Scientist: The target is the nitroreductase family deazaflavin-dependent oxidoreductase from Nocardia uniformis.

Target sequence: MNGRIGGHLPGWPSARILLLDHIGAKSGIHRTSPLMYHDEGEFVAVVASKGGQPTHPAWFHNLKANPDTTIQIDSAVQRVRARVATDAERDSLWQRCVAFYPGYEFFQRITRGRKIPIVILEPRE

Starting nanobody, numbered sequentially: QVQLQESGGGLVQPGGSLRLSCAASGTIYRPFKMGWYRQAPGKERELVASISLGGRTKYAESVEGRFTISRDNVKNTLYLQMNSLKPEDTAMYYCRDDSRNSWGQGTQVTVSS

Predicted complex (target, then binder):
């Protein structure tokens, strides 16, 4: 990190990182994970790529189990509700995410059949 | 409920500068997208600039290069730095929470020699 939470990564200055709070679906343990996010204006999107591994990341399962959580961008904490993008939403989001980071297409190819989900984080009370 | 209050308007000569502020209060909810809009006499309200929580900005063509939108997500405050002001910028300026379609009361900017 360049010394800021929710800022840019060293060596990848266009990447934007949020801190995601999530609760272990089995363990109940509170966790915070740094994720690249995609700013869609009305919401942010996070891509469950896991570097192209054949299984979804733990945070994906955790958000499905407990969708109301918080994220941190820079110093600002935001209350959000997570939901998995629908097929139609994913098609549009995927194109924009790949335009930003073409490596997602490589990851999609090497998952050996796992369709990489996109999670939408919407503001909530 | 987010409450929005603009300030910083006034009378300025052409070529001058003003900085508008919009304080958002009332809840821990922070709007994902906020914007400045303006309405001149006899015209429709128009977008001036918008900014997302992540800092993505958009500007009307007529103000690009002269105005800068920014936000302080900790203070939940939106700013508009207006430089090189022209008589055509004269309008009531409104802060908006685009996510909830909530508006401030407006602050008058008048650019006149």
């Amino acid at each position: 990190m360049n010394g800021r939470i929710g800022g840019h990564l060293p060596g990848w200055p266009s990447a934007r990182i949020l801190l995601l709070d999530h609760i272990g679906a089995k363990s109940g343990i509170h966790r915070t994970s740094p994720l690249m996010y995609h700013d869609e204006g009305e919401f942010v999107a996070v891509v469950a790529s896991k570097g192209g591994q054949p299984t979804h990341p733990a945070w994906f399962h955790n958000l499905k189990a407990n969708p109301d959580t918080t994220i941190q961008i820079d110093s600002a904490v935001q209350r959000v509700r997570a939901r998995v993008a629908t097929d139609a939403e994913r098609d549009s989001l995927w194109q924009r995410c790949v335009a930003f980071y073409p490596g997602y297409e490589f990851f999609q190819r090497i998952t050996r059949g796992r369709k990489i989900p996109i999670v939408i984080l919407e503001p909530r009370e | 409920q987010v409450q929005l209050q603009e300030s910083g308007g006034g009378l300025v000569q052409p070529g001058g500068s003003l900085r508008l502020s919009c304080a958002a209060s009332g809840t821990i909810y922070r709007p994902f997208k906020m914007g400045w809009y303006r309405q001149a006499p006899g015209k429709e309200r128009e977008l001036v600039a918008s900014i997302s929580l992540g800092g993505r900005t958009k500007y009307a063509e007529s103000v690009e290069g002269r105005f800068t939108i920014s936000r302080d997500n900790v203070k939940n405050t939106l700013y508009l730095q207006m430089n090189s002001l022209k008589p055509e910028d004269t309008a009531m300026y409104y802060c908006r929470d685009d996510s909830r379609n909530s508006w401030g009361q407006g602050t008058q900017v008048t650019v006149s020699s």

Colleague: All structures and outcomes here are computed predictions, with no lab measurement behind them.

Scientist: The first variant has phenylalanine in place of the binder's Asp98, in CDR3, which only grazes target Glu42. What consequence does that have for binding?

Colleague: Predicted binding becomes stronger, and the edit is kept. Phe98 also just grazes Glu42, while binder Tyr29 gains contact with target Arg124, and binder Ser52 with target Gly41. Removing a negative charge beside a glutamate may relieve repulsion.

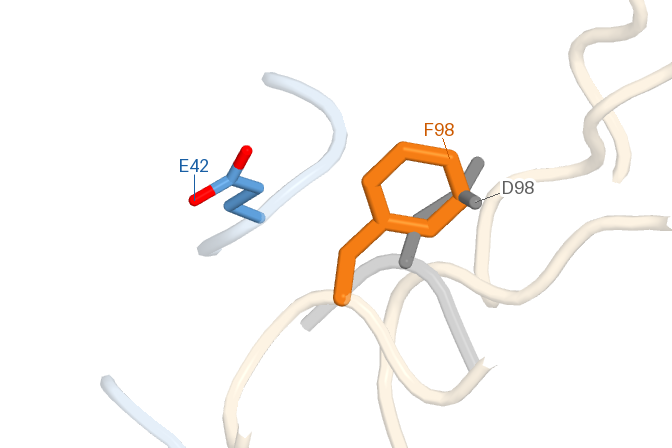
Phenylalanine in place of Asp98 near target Glu42, with the old side chain gray, the new one orange and target residues blue. Dashes in these pictures mark polar contacts in a single prediction; the text goes by what most predictions agree on, which may be fewer bonds.

Scientist: Next come arginine in place of Phe32, threonine in place of Gly54 and threonine in place of Arg100. Phe32, in CDR1, nestles among target Glu42, Phe43, Val44, Gln78, Val80, Glu122 and Pro123. Gly54, in CDR2, hydrogen-bonds through its backbone to target Arg16 and Asp39, and Arg100, in CDR3, forms a salt bridge with target Glu125. Is the interaction likely to be reinforced?

Colleague: No, likely undermined. The binder shifts, and Arg32 and Thr100 hold no lasting contact, though Thr54 meets target Tyr37, Asp39 and Ile73. Losing both the aromatic packing and the salt bridge plausibly outweighs that.

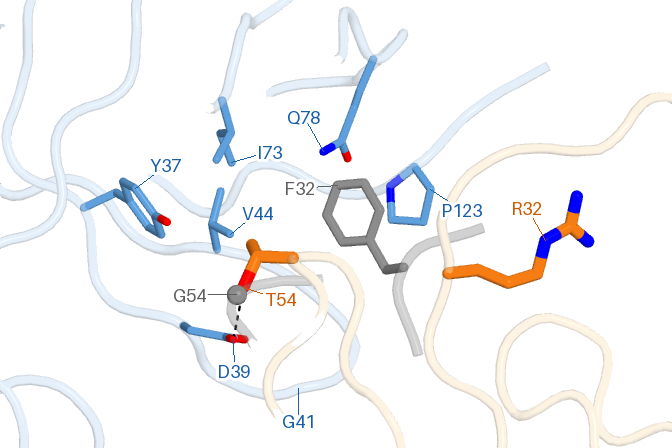
Arginine in place of Phe32 and threonine in place of Gly54, with target Tyr37, Asp39, Val44 and Pro123.

Scientist: Asparagine in place of Ser99, a CDR3 residue that brushes target Glu42 and Pro123: good idea or bad idea?

Colleague: Good idea; predicted affinity rises sharply, and Asn99 joins Phe98 in the best design so far. It hydrogen-bonds to the backbone of Glu42 and rests against Pro123, while binder Arg30 gains a backbone hydrogen bond to target Gln78. The neutral amide may bridge the two target segments better than the shorter serine.

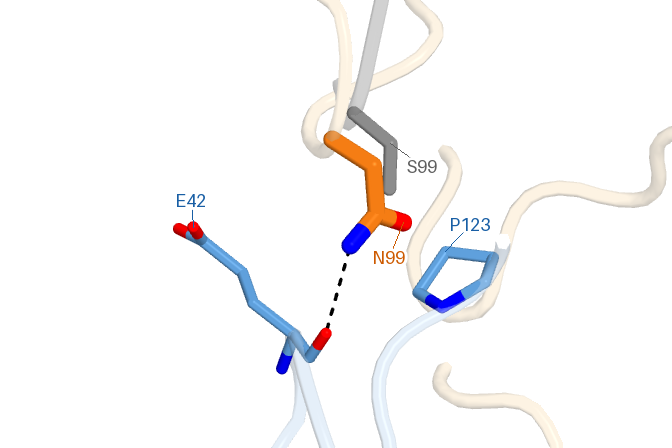
Asparagine in place of Ser99, with target Glu42 and Pro123.

Scientist: What follows from arginine in place of Tyr29, proline in place of Gly54 and tyrosine in place of Arg100? Tyr29, in CDR1, lies along target Pro123, Arg124 and Glu125; Gly54 bonds to target Arg16, and Arg100 pairs with Glu125.

Colleague: Predicted binding becomes much weaker, with no reliable placement of the binder. A ring and a salt bridge go, and proline constrains the backbone, so any of the three could be responsible.

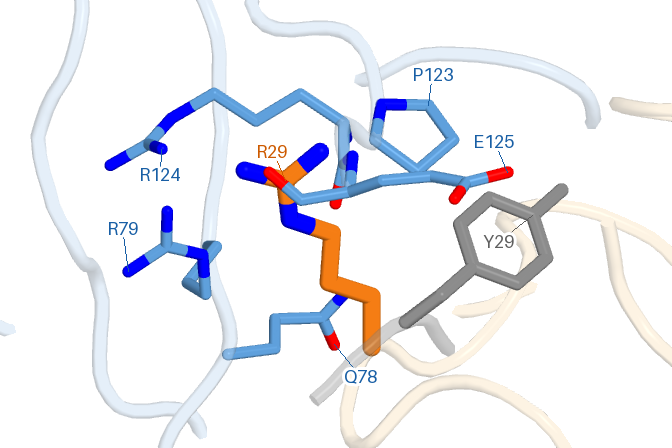
Arginine in place of Tyr29, laid onto the earlier design's pose, with target Pro123, Arg124 and Glu125.

Scientist: Consider glycine in place of Arg30, tyrosine in place of Gly55 and lysine in place of Arg56. Arg30, in CDR1, hydrogen-bonds to target Val77 and Gln78. In CDR2, Gly55 skims target Asp39 and Arg56 bonds to its backbone. Are these likely to reinforce the interaction?

Colleague: No, they likely undermine it. All three new residues make only glancing contact, and binder Tyr29 leaves target Pro123 and Glu125 for Arg79. That displacement may matter, alongside the lost hydrogen bonds.

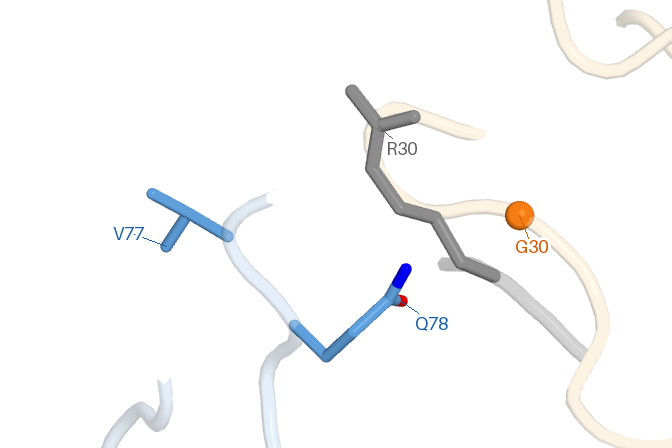
Glycine in place of Arg30, with target Val77 and Gln78.

Scientist: How about serine in place of Arg30, tyrosine in place of Phe98 and aspartate in place of Asn101? Arg30 bonds to target Val77 and Gln78, Phe98 now leans on target Glu42, and Asn101, in CDR3, has no lasting contact.

Colleague: A good idea; predicted affinity rises, and all three are carried forward. Ser30 only brushes target Gln78 and Pro123, Tyr98 stays against Glu42, and Asp101 remains free. The contacts don't explain the gain, but Arg30's hydrogen bonds appear dispensable.

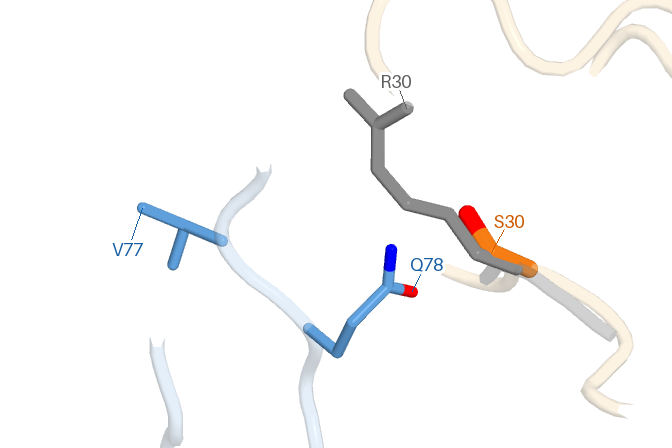
Serine in place of Arg30, with target Val77 and Gln78.

Scientist: What does serine in place of Phe32 do to binding? That ring sits among target Glu42, Phe43, Val44, Val80, Glu122 and Pro123.

Colleague: Modelled binding becomes much weaker. Ser32 makes no stable contact, the binder shifts, and its Tyr29 loses target Pro123 and Arg124. Serine is probably too small and polar for this partly hydrophobic hollow.

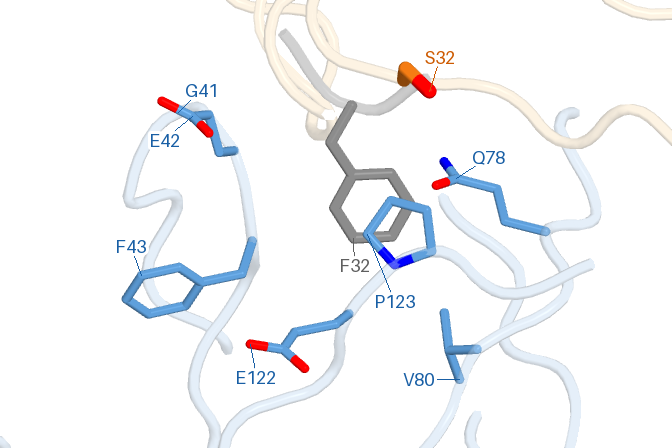
Serine in place of Phe32, with target Glu42, Phe43, Val80 and Pro123.

Scientist: Take methionine in place of Phe32, lysine in place of Arg56 and leucine in place of Asn99. Phe32 fills that hollow, while Arg56 and Asn99 bond to the backbones of target Asp39 and Glu42, respectively. Is the interaction likely to be reinforced?

Colleague: No, likely badly undermined. Lys56 keeps its bond, but Met32 reaches only target Glu42, Gln78 and Pro123, and Leu99 touches Pro123 without the Glu42 bond. Binder Tyr29 is displaced too. Hydrophobic bulk alone seems a poor substitute for the ring and the amide.

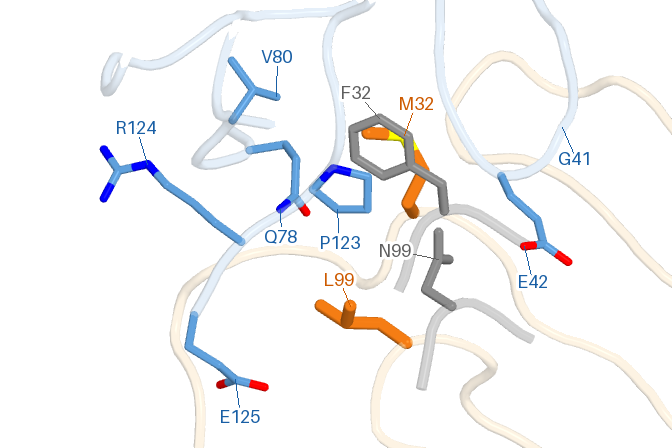
Methionine in place of Phe32 and leucine in place of Asn99, with target Glu42, Gln78, Val80 and Pro123.

Scientist: Glutamine in place of Tyr98, which rests on target Glu42: good or bad for binding?

Colleague: Bad; predicted binding drops steeply. Gln98 hardly reaches Glu42. Since glutamine is neutral, avoiding negative charge seems insufficient here, and the aromatic ring itself probably helps.

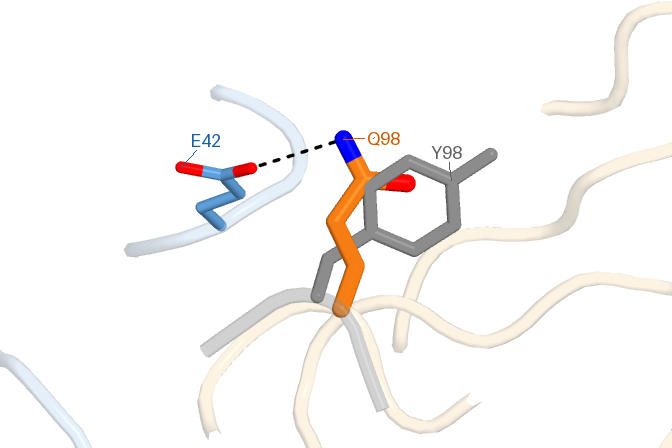
Glutamine in place of Tyr98, with target Glu42.

Scientist: What is the consequence of tryptophan in place of Tyr29, which lines target Pro123, Arg124 and Glu125?

Colleague: Predicted binding becomes much weaker. Trp29 keeps all three contacts and adds a hydrogen bond to Glu125, while binder Phe32 loses target Val80. The larger ring may disturb Phe32's seating, but the contacts hardly explain so large a loss.

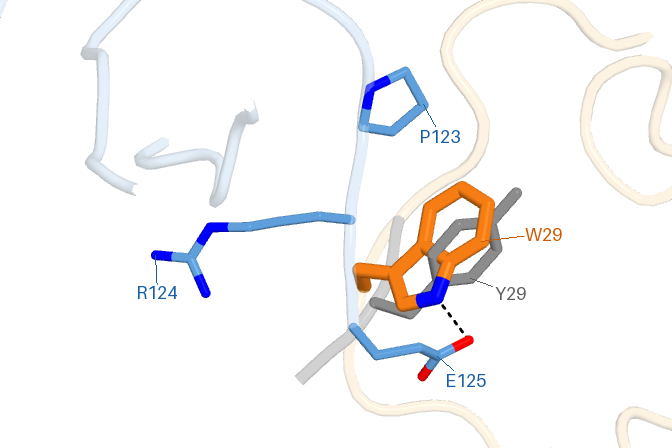
Tryptophan in place of Tyr29, with target Pro123, Arg124 and Glu125.

Scientist: Is glutamate in place of Asn99, which bonds to target Glu42 and touches Pro123, likely to reinforce the interaction?

Colleague: No, it likely undermines it severely, leaving no dependable binding arrangement. Glutamate's side chain cannot donate a hydrogen bond as the amide can, and its charge probably repels Glu42.

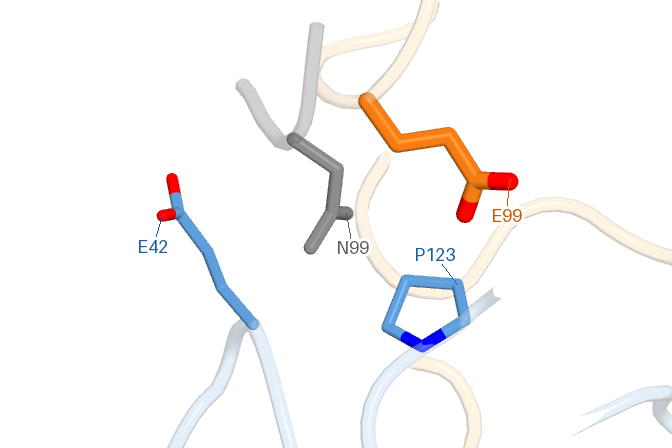
Glutamate in place of Asn99, with target Glu42 and Pro123.

Scientist: Now tyrosine in place of Phe32, phenylalanine in place of Gly54 and aspartate in place of Asn99. Phe32 occupies the target's hollow, Gly54 bonds to target Arg16 and Asp39, and Asn99 to target Glu42. Good idea or bad?

Colleague: Bad; predicted binding plunges, and the binder's position is uncertain. Aspartate may repel Glu42 as glutamate seemed to, and the other two edits could crowd their sites, but the effects can't be separated.

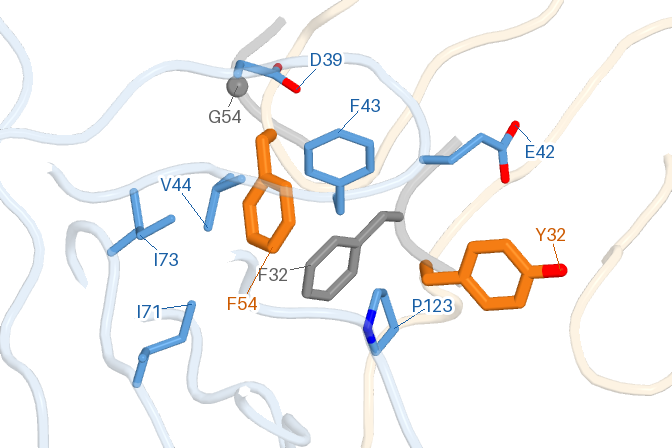
Tyrosine in place of Phe32 and phenylalanine in place of Gly54, with target Asp39, Phe43, Val44 and Ile73.

Scientist: What happens with arginine in place of Tyr29, glutamine in place of Ser30 and lysine in place of Asn99? Tyr29 lines target Pro123 to Glu125, Ser30 skims target Gln78 and Pro123, and Asn99 bonds to target Glu42.

Colleague: Binding is predicted to become much weaker, with no convincing complex. Positive charges near target glutamates apparently don't make up for the fit of the residues they replace.

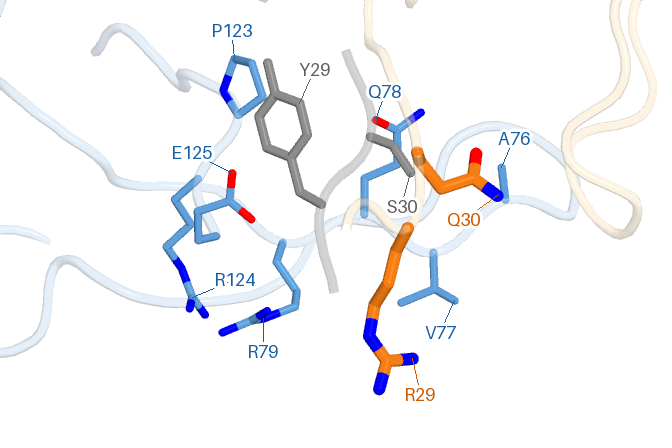
Arginine in place of Tyr29 and glutamine in place of Ser30, with target Gln78, Pro123, Arg124 and Glu125.

Scientist: Are histidine in place of Tyr29, leucine in place of Phe32 and arginine in place of Ser52 likely to reinforce the interaction? The two rings share target Pro123, and Ser52, in CDR2, hydrogen-bonds to target Asp39 and touches Gly41.

Colleague: No, they likely undermine it greatly, and no trustworthy pose emerges. Both ring positions shrink, and arginine may be too long for serine's space.

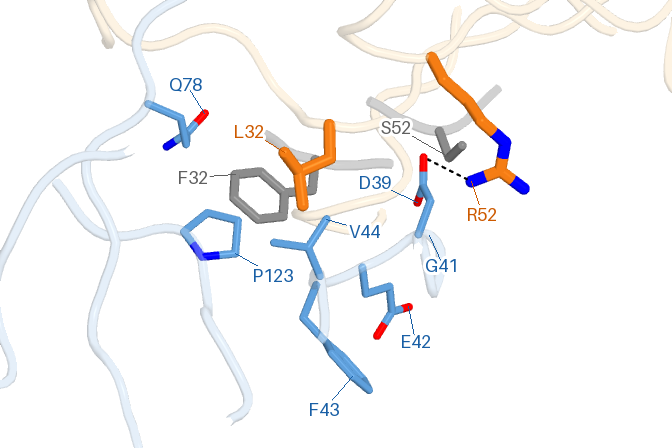
Leucine in place of Phe32 and arginine in place of Ser52, with target Asp39, Gly41, Phe43 and Pro123.

Scientist: And lysine in place of Tyr29, isoleucine in place of Phe32 and glutamine in place of Ser52, giving up those same contacts: good idea or bad?

Colleague: Bad; predicted binding falls sharply, again without a clear pose. Losing both rings is a plausible cause, though Gln52 could contribute.

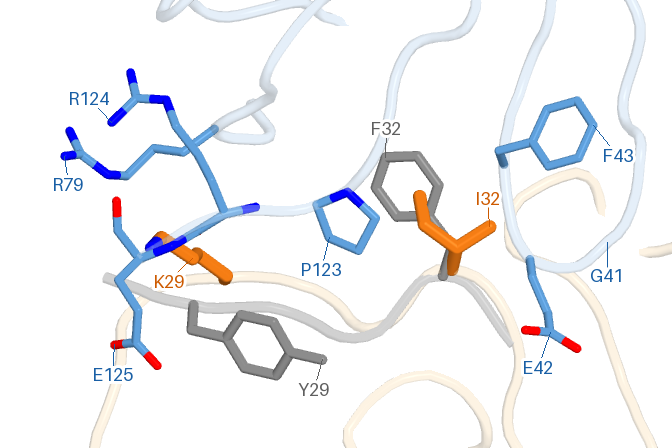
Isoleucine in place of Phe32 and lysine in place of Tyr29, laid onto the earlier design's pose, with target Phe43, Pro123 and Glu125.

Scientist: What consequence does alanine in place of Gly55, which just skims target Asp39, have for binding?

Colleague: Essentially none; predicted binding is about the same, so the best design so far keeps glycine. Ala55 also skims Asp39, suggesting room for a methyl group but nothing for it to grip.

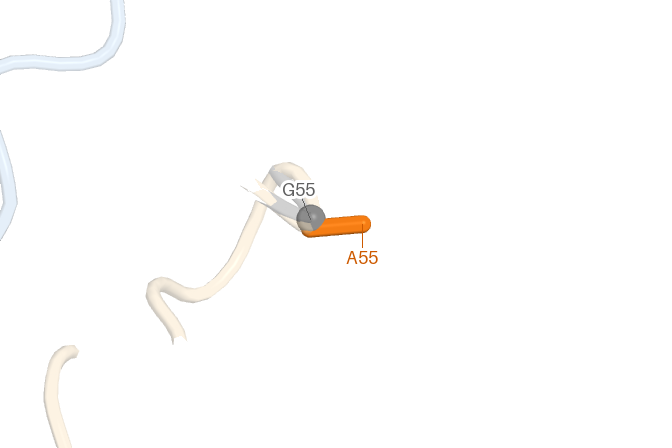
Alanine in place of Gly55, with no target residue close enough to be drawn.

Scientist: Take arginine in place of Ser30, threonine in place of Gly54 and serine in place of Asn99. Ser30 brushes target Gln78 and Pro123, Gly54 bonds to target Arg16 and Asp39, and Asn99 to target Glu42. Is the interaction likely to be reinforced?

Colleague: No, likely much undermined. Arg30 regains target Val77, Thr54 bonds to Asp39, and Ser99 keeps asparagine's contacts, so that Glu42 bond is no guarantee. Thr54 loses the Arg16 bond, and binder Phe32, Lys33 and Ser52 each lose a contact, hinting at poorer seating overall.

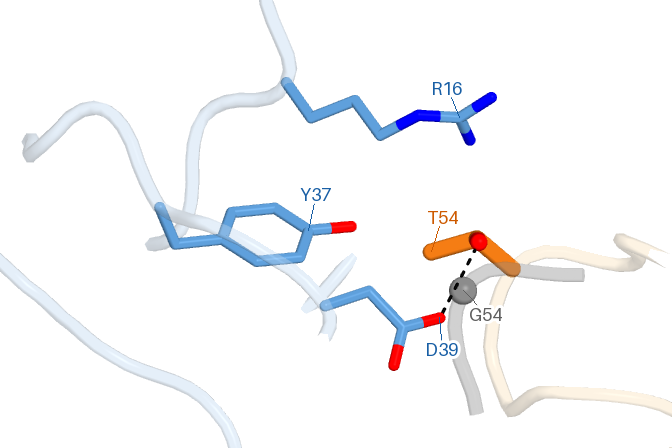
Threonine in place of Gly54, with target Arg16, Tyr37 and Asp39.

Scientist: Leucine in place of Tyr29, the ring along target Pro123 to Glu125: good idea or bad?

Colleague: Bad; predicted binding drops a long way, and the binder cannot be placed with confidence. With tryptophan also faring poorly, this site seems to need a particular size and shape.

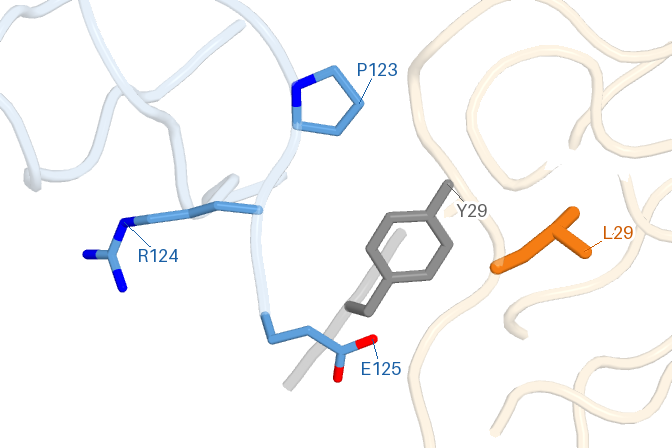
Leucine in place of Tyr29, laid onto the earlier design's pose, with target Pro123, Arg124 and Glu125.

Scientist: What follows from threonine in place of Ile28, phenylalanine in place of Tyr29 and aspartate in place of Tyr98? Ile28, in CDR1, touches target Arg79 and Glu125, Tyr29 lines target Pro123 to Glu125, and Tyr98 rests on target Glu42.

Colleague: Predicted binding becomes much weaker. Thr28 loses steady contact, Phe29 keeps Pro123 and Arg124 but not Glu125, and Asp98 only grazes Glu42. Restoring the acid at position 98 probably hurts, though the other edits may too.

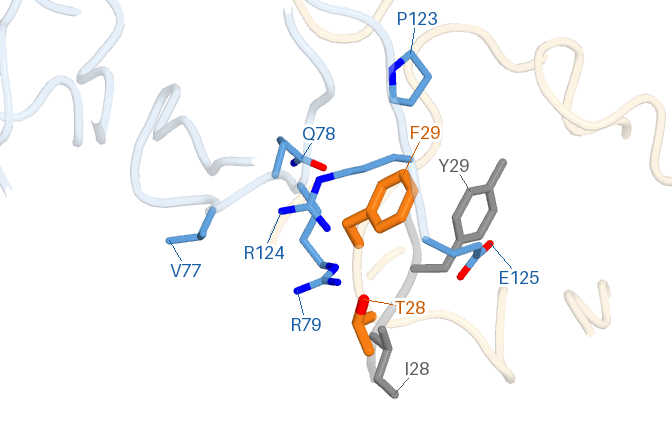
Phenylalanine in place of Tyr29 and threonine in place of Ile28, with the old binder laid onto the new pose, beside target Arg79, Pro123 and Glu125.

Scientist: Which design is best overall?

Colleague: The one carrying Ser30, Tyr98, Asn99 and Asp101, which is predicted to bind far better than the start, with a confidently modelled interface.

Its sequence: QVQLQESGGGLVQPGGSLRLSCAASGTIYSPFKMGWYRQAPGKERELVASISLGGRTKYAESVEGRFTISRDNVKNTLYLQMNSLKPEDTAMYYCRDYNRDSWGQGTQVTVSS

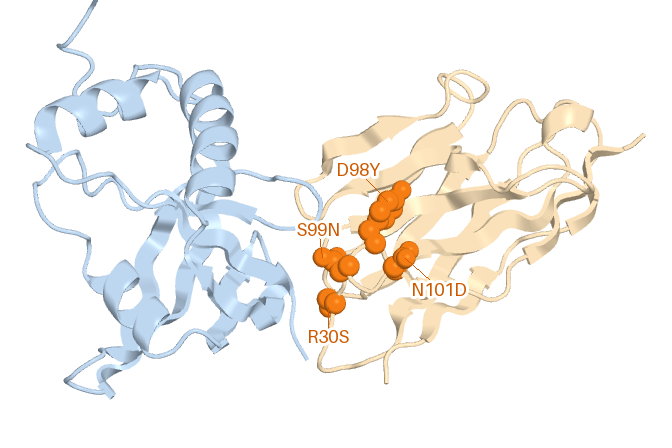
The whole final complex, with the target pale blue, the binder pale orange and side chains that differ from the start as orange spheres.

Scientist: So what does this target want from a binder?

Colleague: The predictions favor three aromatic residues on the binder: Phe32 in the hollow around target Phe43, Val44 and Val80, Tyr29 along target Pro123 to Glu125, and tyrosine or phenylalanine at 98 against target Glu42. They also favor a neutral asparagine at 99, bridging Glu42 and Pro123.

Supporting contacts, never tested singly, come from binder Ser52, Gly54 and Arg56 hydrogen-bonding around target Asp39, Arg100 pairing with target Glu125, and Ile28 against target Arg79. Binder position 30 can be serine, and 55 tolerates alanine.

The predictions argue against acids at binder positions 98 and 99, a small polar residue at 32, and leucine or tryptophan at 29. An added hydrogen bond is no assurance of better predicted binding when the neighboring packing suffers.